Q: A phenylalanine on a target loop sits among several nanobody side chains. What are the two proteins?

A: The target is a DUF4878 domain-containing protein from Bacteroidales, possibly just one domain of it, and the binder is a 125-residue nanobody. All structures and binding outcomes here come from structure prediction, not measurement.

Q: I have these sequences, each numbered sequentially rather than by an antibody scheme.

Target: MANYATNIFHARTENKTDLDKIEAFLDDTFSEFTNRYGDSVDAEFSSRWVYPEEEIKKLVESLEDKDKVYIKILTYEFEDEYVSFRIFSQGEWKVKLVTE

Starting nanobody: EVQLVESGGGLVEAGGSLRLSCVASGLTISDAGMAWFRQVPGQEREFVSHIRGIGGRTYYADSVKGRFTISRDNAKNAMYLQMNELKPDDTAVYYCAALDLRRILTDPSGVKFFWGQGTQVTVSS

Folding the sequences together gives this model.
């Protein structure tokens, strides 16, 4: 049985091209529920075991205007008691919590 | 102090049904991720089902899909697992678990997983 973590994702930007990229990337990469409204995208999706660092890194690298993008992602997995909470703002990641 | 208390386990014949309850205190389940796990002695703990307190999205292990239903009653601060079409392979101690998702936003360093004491489910052939 494969272990999956749950990701609760929120992003917001005034840059419509970047918001389009975020929505498309989430749909293409995770094939999970997404909801777009105004300048925001919310999503809930699975990743194997932990925070999907490489995928999220690729997303952020694709954005035109990183300084104006806000991303909040919470990742958790019960079996190993894993939690990761990270915020991307002003072009930088701020790691609020990582267990282990 | 957070406590999770399971109940509703017991002995049932194959094909039968049971409903497990998990009552929380010190934690508001609508602000939490809640899950059921099960364990047979000598085996690793196995995921059964998960419900996110906000939004209510549900998840199931493949082995229980279509037979088990997770739900909650926010007024009673309780989570439930309805188990239908029970099989001998469903025999295990069932545990509820919780993670306070709201606390992560306000006090990340104090975040903790909570587990109940377990309730035994035995399915006879």
């Amino acid at each position: 049985m494969a272990n999956y973590a749950t990701n609760i994702f929120h992003a917001r930007t005034e840059n419509k091209t970047d918001l389009d990229k975020i929505e498309a990337f989430l749909d293409d990469t995770f094939s999970e529920f997404t909801n777009r409204y105004g300048d925001s995208v919310d999503a809930e999706f699975s990743s194997r075991w932990v925070y999907p660092e490489e995928e999220i890194k690729k997303l952020v690298e694709s954005l035109e205007d990183k300084d104006k993008v806000y991303i909040k992602i919470l990742t958790y997995e019960f079996e190993d008691e894993y939690v990761s909470f990270r915020i991307f703002s002003q072009g930088e990641w701020k790691v609020k919590l990582v267990t282990e | 102090e957070v406590q999770l208390v399971e109940s509703g386990g017991g002995l049932v014949e194959a094909g039968g049904s049971l409903r497990l309850s998990c009552v929380a205190s010190g934690l508001t389940i609508s602000d939490a991720g809640m899950a059921w796990f099960r364990q047979v002695p000598g085996q690793e703990r196995e995921f059964v089902s998960h419900i996110r307190g906000i939004g209510g999205r549900t998840y199931y292990a493949d082995s229980v899909k279509g037979r088990f239903t997770i739900s909650r009653d926010n007024a009673k601060n309780a989570m439930y697992l309805q188990m239908n079409e029970l099989k001998p392979d469903d025999t295990a101690v069932y545990y509820c678990a919780a993670l306070d998702l709201r606390r992560i936003l306000t006090d990340p360093s104090g975040v903790k997983f909570f587990w109940g004491q377990g309730t035994q489910v035995t399915v006879s052939s």

How do they meet?

A: That phenylalanine, target F78, touches binder A35, F37, A97, L99, F113 and W115. CDR3 also covers target L74, Y76, V83, F85 and L97, while CDR2 reaches target I8, F33 and E44. Each step makes swaps in the template, the best binder so far.

Q: We begin with R57M in CDR2, where the arginine lies against target F33 and E44. What happens?

A: The swap is predicted to be neutral. Methionine keeps only the F33 contact, and binder R52 moves its salt bridge from target E44 to E32. The charge at 57 seems dispensable here.

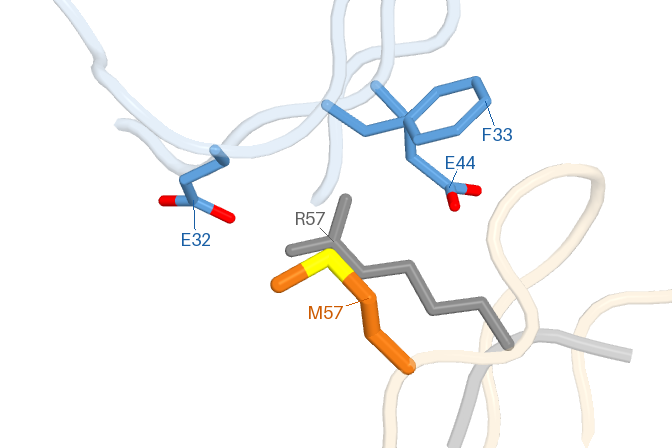
Binder swap R57M near target E32, F33 and E44, with the old side chain gray, the new one orange and target residues blue. Dashes in these pictures mark polar contacts in a single prediction; the text goes by what most predictions agree on, which may be fewer bonds.

Q: What about A35N/L99I? Both original residues touch target F78, and L99 also meets Y76 and V83.

A: Predicted binding is far weaker. Both keep F78, but I99 loses V83. A polar amide beside the ring or a β-branched residue at 99 could fit poorly; the pair cannot separate these explanations.

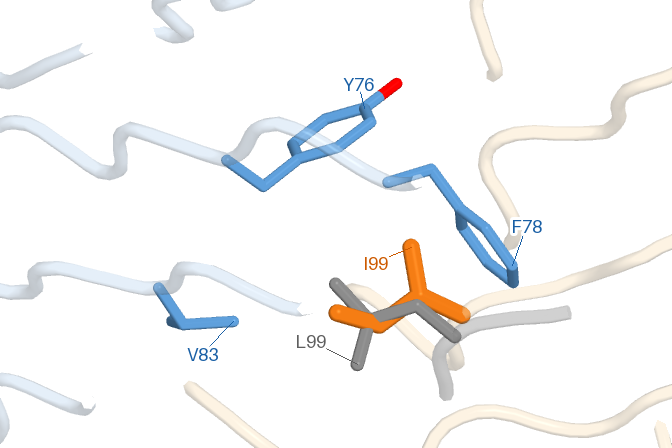
L99I with target Y76, F78 and V83.

Q: G53 in CDR2 has no steady contact with the target. How does G53W fare?

A: It is predicted to be beneficial and becomes the template. Tryptophan rests on target I8, probably covering hydrophobic surface that glycine cannot reach. Binder R52 also trades its salt bridge with target E44 for one with E32.

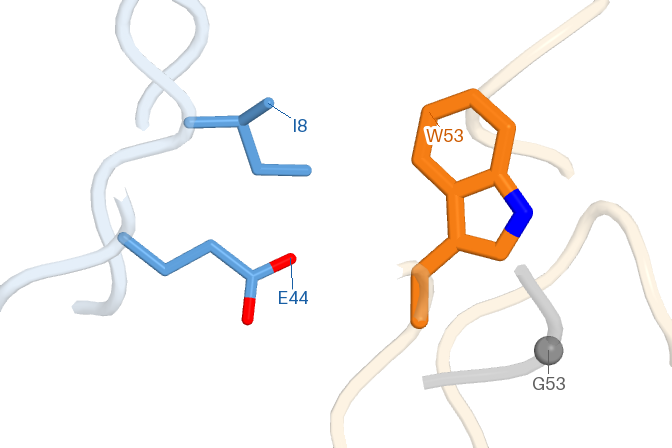
G53W with target I8 and E44.

Q: Next is W53K/A98F. W53 contacts target I8, while A98 only grazes target F78.

A: The pair is predicted to be deleterious. Lysine makes no lasting contact, and F98 still only brushes F78. Losing I8 is a plausible cause, though the added bulk at 98 may contribute.

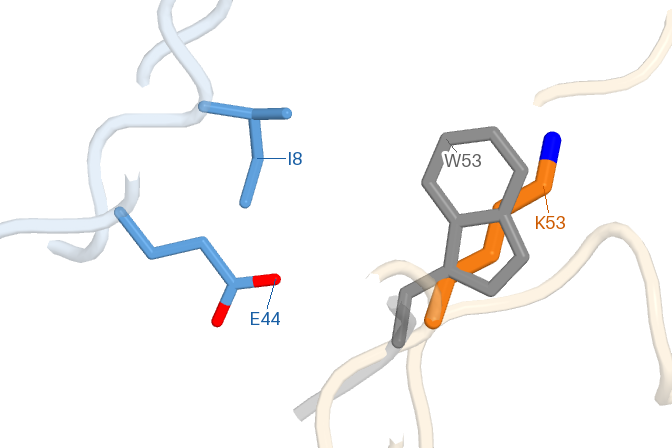
W53K with target I8 and E44.

Q: And M34F/P108F? M34 hardly reaches target F78, and P108 sits on target L97.

A: Predicted binding weakens. F34 stays marginal, while F108 leaves L97 for target F85 and K96. Removing proline may loosen CDR3, but either swap could be responsible.

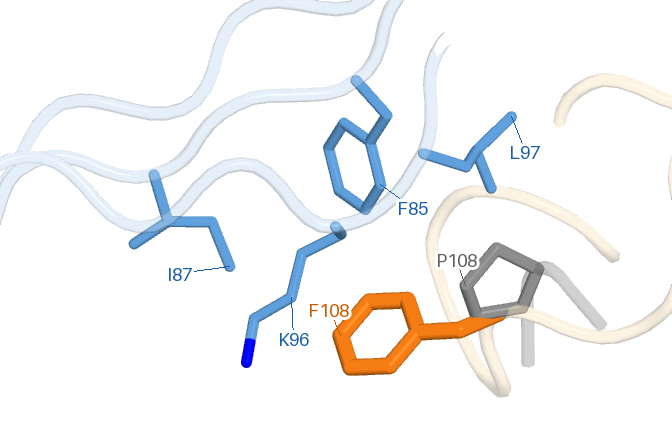
P108F with target F85, I87, K96 and L97.

Q: Binder A97, at the base of CDR3, touches target F78. What does A97P do?

A: The prediction is about unchanged. Proline keeps that contact, so the position apparently accommodates a small, rigid ring.

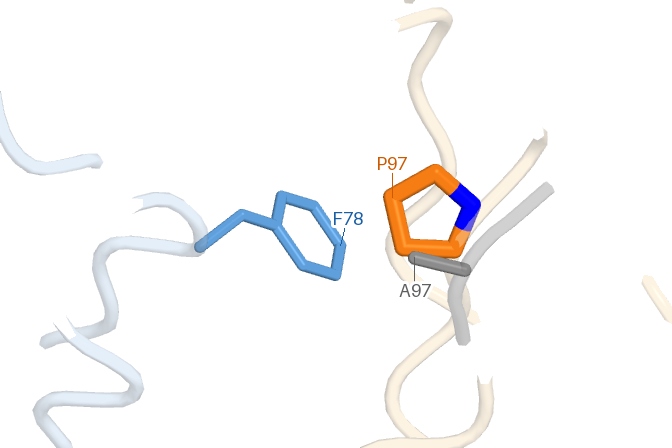
A97P with target F78.

Q: Binder L101 spans target I8, L74 and Y76. What about L101F?

A: This is predicted to be deleterious. Phenylalanine retains L74 and Y76 but loses I8, and binder L105 comes off L74. A flat ring probably fits this spot less well than leucine.

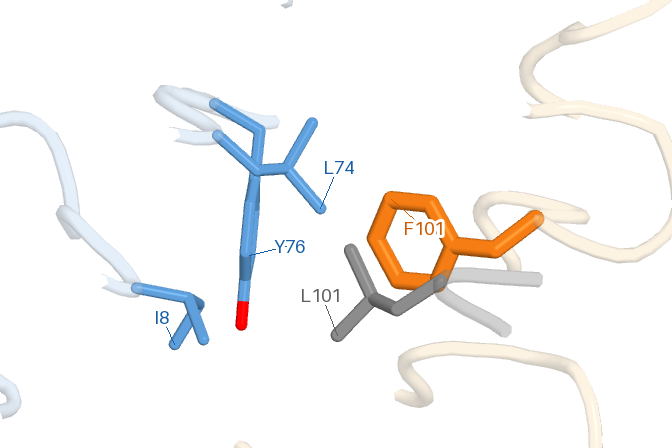
L101F with target I8, L74 and Y76.

Q: Binder F113 lies against target E77, F78, E81, Y82 and V83. How does F113H compare?

A: Predicted binding is weaker. Histidine reaches only F78 and E81, suggesting that its smaller, more polar ring underfills the space.

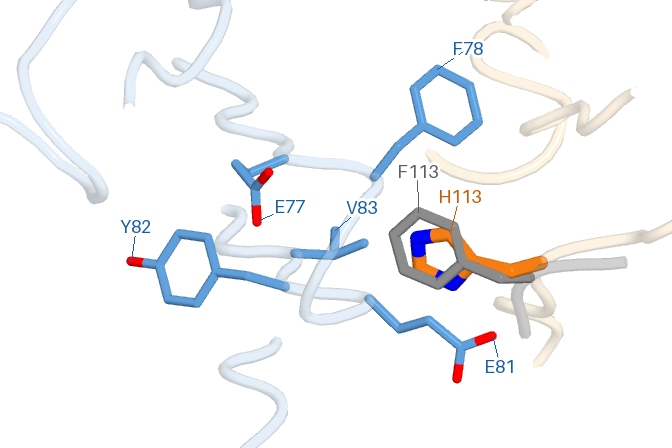
F113H with target E77, F78, E81, Y82 and V83.

Q: What if A97Q replaces the alanine beside target F78?

A: It comes out neutral in the prediction. Glutamine still touches F78, while binder F113 loses target E77 and Y82. A longer, polar side chain seems tolerated without adding anything.

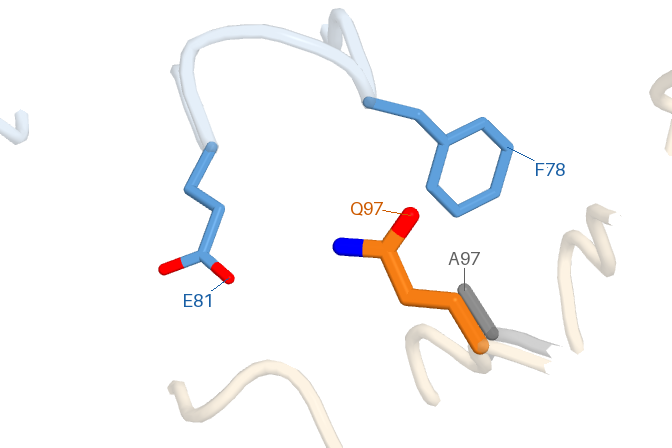
A97Q with target F78 and E81.

Q: And F113Y, at the ring that contacts target E77, F78 and E81 through V83?

A: Predicted binding stays about the same. Tyrosine preserves those contacts and hydrogen-bonds to the backbone of target E77 and Y82. The new bonds may merely repay the cost of taking its hydroxyl out of water.

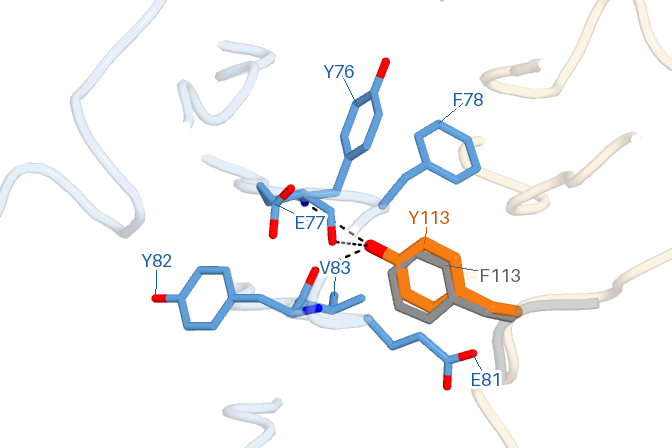
F113Y with target Y76, E77, F78, E81, Y82 and V83.

Q: In the template, binder L105 touches target K72, L74 and F85. What follows from L105V?

A: Weaker binding is predicted. Valine keeps only F85, probably because it is too short to reach across the strands.

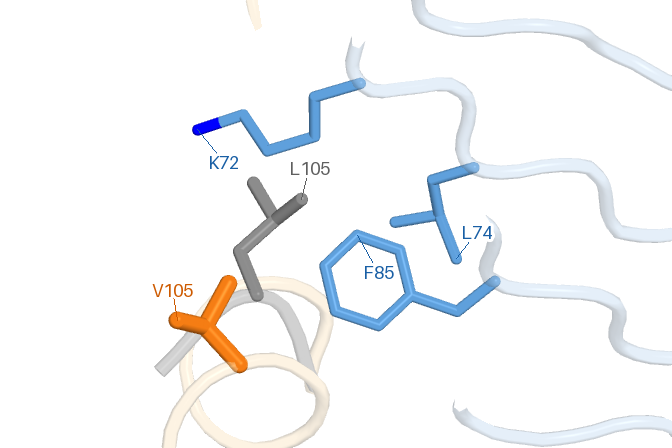
L105V with target K72, L74 and F85.

Q: How about A97V, again where alanine meets target F78?

A: It is predicted to be neutral. Valine holds the contact, although binder L99 loses its own with F78. Position 97 looks permissive, and the template keeps alanine.

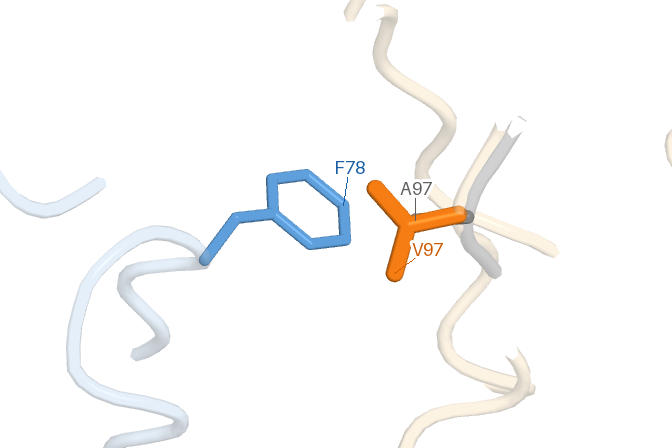
A97V with target F78.

Q: Binder I54 rests on target F33, and its backbone hydrogen-bonds to target E44. What does I54L do?

A: Predicted binding is stronger, so L54 joins W53 in the template. Leucine keeps both interactions and also lies against E44, which gains a hydrogen bond from the binder's W53 backbone. Moving the branch outward probably lets the loop settle better.

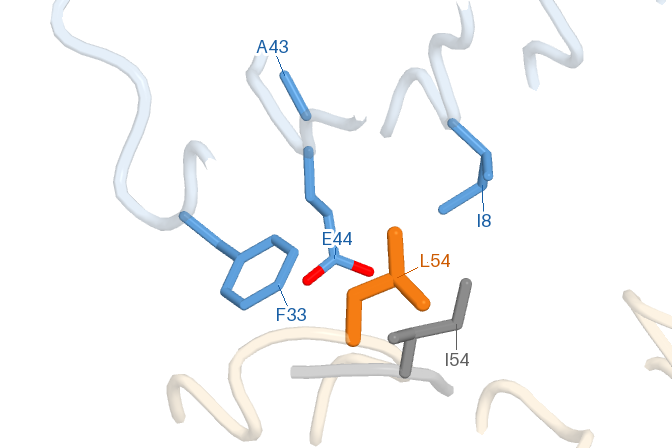
I54L with target I8, F33, A43 and E44.

Q: Next door, the backbone of G55 hydrogen-bonds to target E44. What about G55S?

A: The predicted effect is neutral, so glycine stays. Serine keeps that bond, adds a side-chain bond to E44 and touches target F33. These extra contacts bring no clear gain.

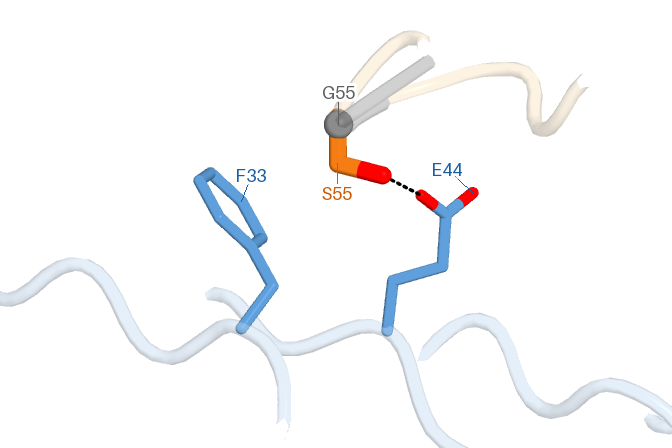
G55S with target F33 and E44.

Q: Binder R52 touches target T6 and E44, forms a salt bridge with E32 and hydrogen-bonds to S46. How does R52H fare?

A: Predicted binding hardly changes, and arginine stays. Histidine gives up E32 and S46 but keeps T6 and E44, now hydrogen-bonding to T6. The salt bridge appears replaceable.

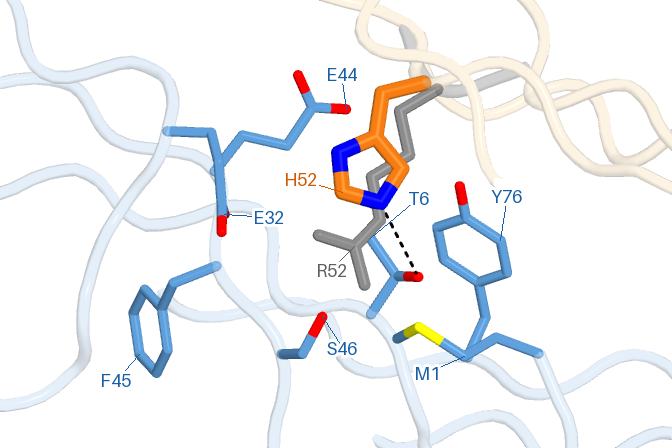
R52H with target M1, T6, E32, E44, F45, S46 and Y76.

Q: What about L54Y, where leucine contacts target F33 and E44?

A: That swap is predicted to be deleterious. Tyrosine keeps both and adds target I8, but binder G55 loses its backbone bond to E44. The larger ring may push the loop out of position.

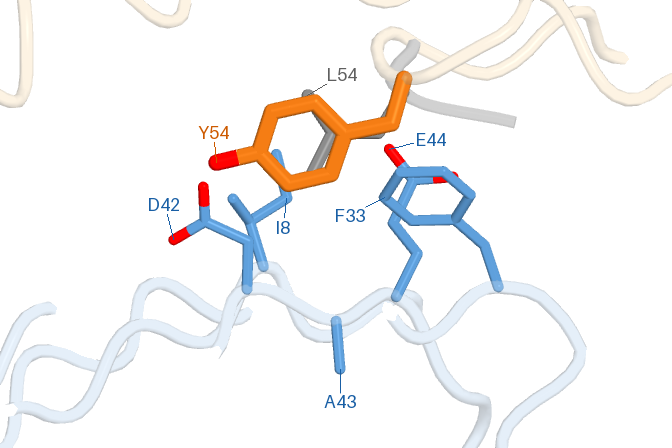
L54Y with target I8, F33, D42, A43 and E44.

Q: Binder P108 now rests on target F85. What does P108V give?

A: Predicted binding drops. Valine touches both F85 and target L97, while binder L101 loses target I8. Local contacts do not explain the drop; proline may help by restraining CDR3.

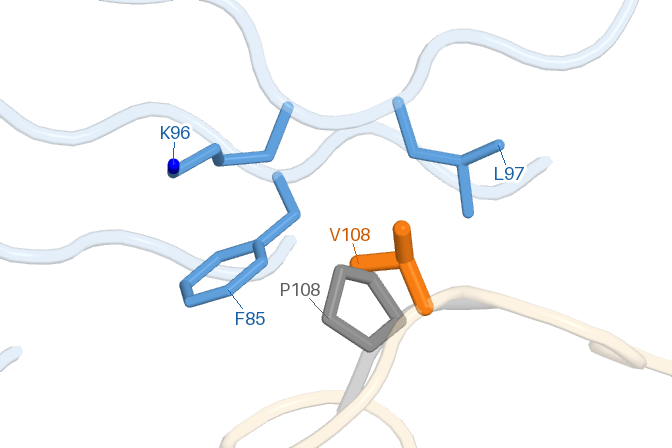
P108V with target F85, K96 and L97.

Q: And R52H/G55S together? R52 contacts target T6, E32, E44 and S46, and G55 bonds to E44 through its backbone.

A: The combination is predicted to be beneficial and becomes the template. H52 lies on T6 and E44, S55 touches target F33 and bonds to E44 through both backbone and side chain, and binder R57 bonds to the E32 backbone. Each swap alone is neutral in the prediction, so they seem to cooperate, perhaps because histidine suits the loop shape that serine supports.

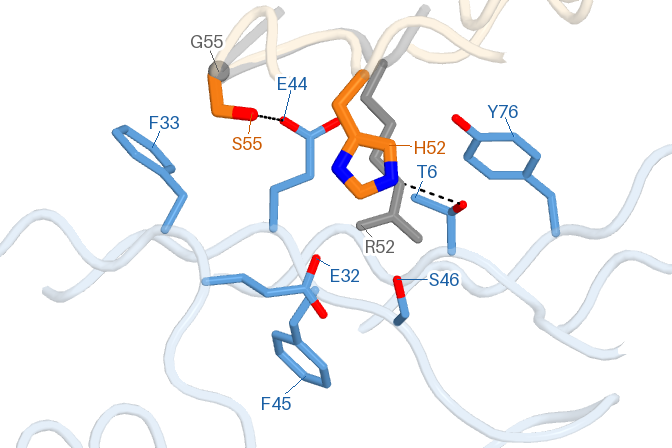
R52H/G55S with target T6, E32, F33, E44, F45, S46 and Y76.

Q: Binder A98 only skims target F78. What about A98V?

A: No real change in binding is predicted, so alanine stays. Valine makes just as little contact, suggesting that this side chain lies largely outside the interface.

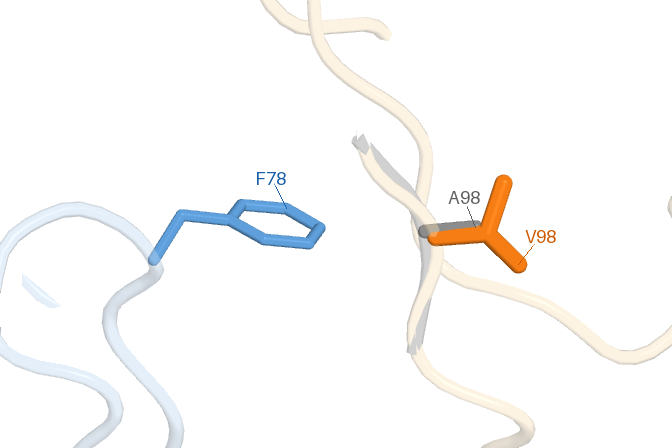
A98V with target F78.

Q: Which design comes out best?

A: The one carrying R52H/G53W/I54L/G55S, all in CDR2. Its predicted binding is far stronger than the starting nanobody's, and its interface is modelled with confidence.

Final sequence: EVQLVESGGGLVEAGGSLRLSCVASGLTISDAGMAWFRQVPGQEREFVSHIHWLSGRTYYADSVKGRFTISRDNAKNAMYLQMNELKPDDTAVYYCAALDLRRILTDPSGVKFFWGQGTQVTVSS

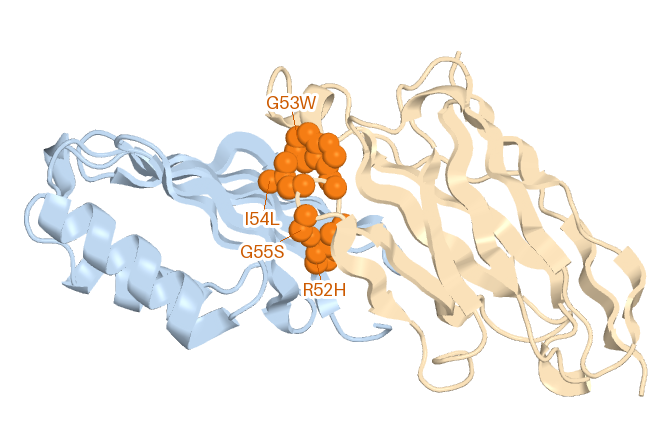
The final complex, with the target pale blue, the binder pale orange and side chains that differ from the start shown as orange spheres.

Q: So what does this target want from a binder?

A: The predictions favor hydrophobic cover across its strands and around its F78. On the binder, that means leucine at 101 and 105, proline at 108, and phenylalanine or tyrosine at 113, with A35 and L99 retained beside target F78 and Y76. Position 97 tolerates variety.

In CDR2, they favor tryptophan at 53 against target I8, leucine at 54 against target F33, and histidine at 52 paired with serine at 55. Target E44 is then met by backbone and serine hydrogen bonds, with no salt bridge.

They disfavor aromatic rings at binder positions 54 and 101, valine at 105 or 108, histidine at 113, and the pairs W53K/A98F, M34F/P108F and especially A35N/L99I. Extra contacts alone do not ensure stronger predicted binding; side-chain shape and the fit of the whole loop seem to matter more.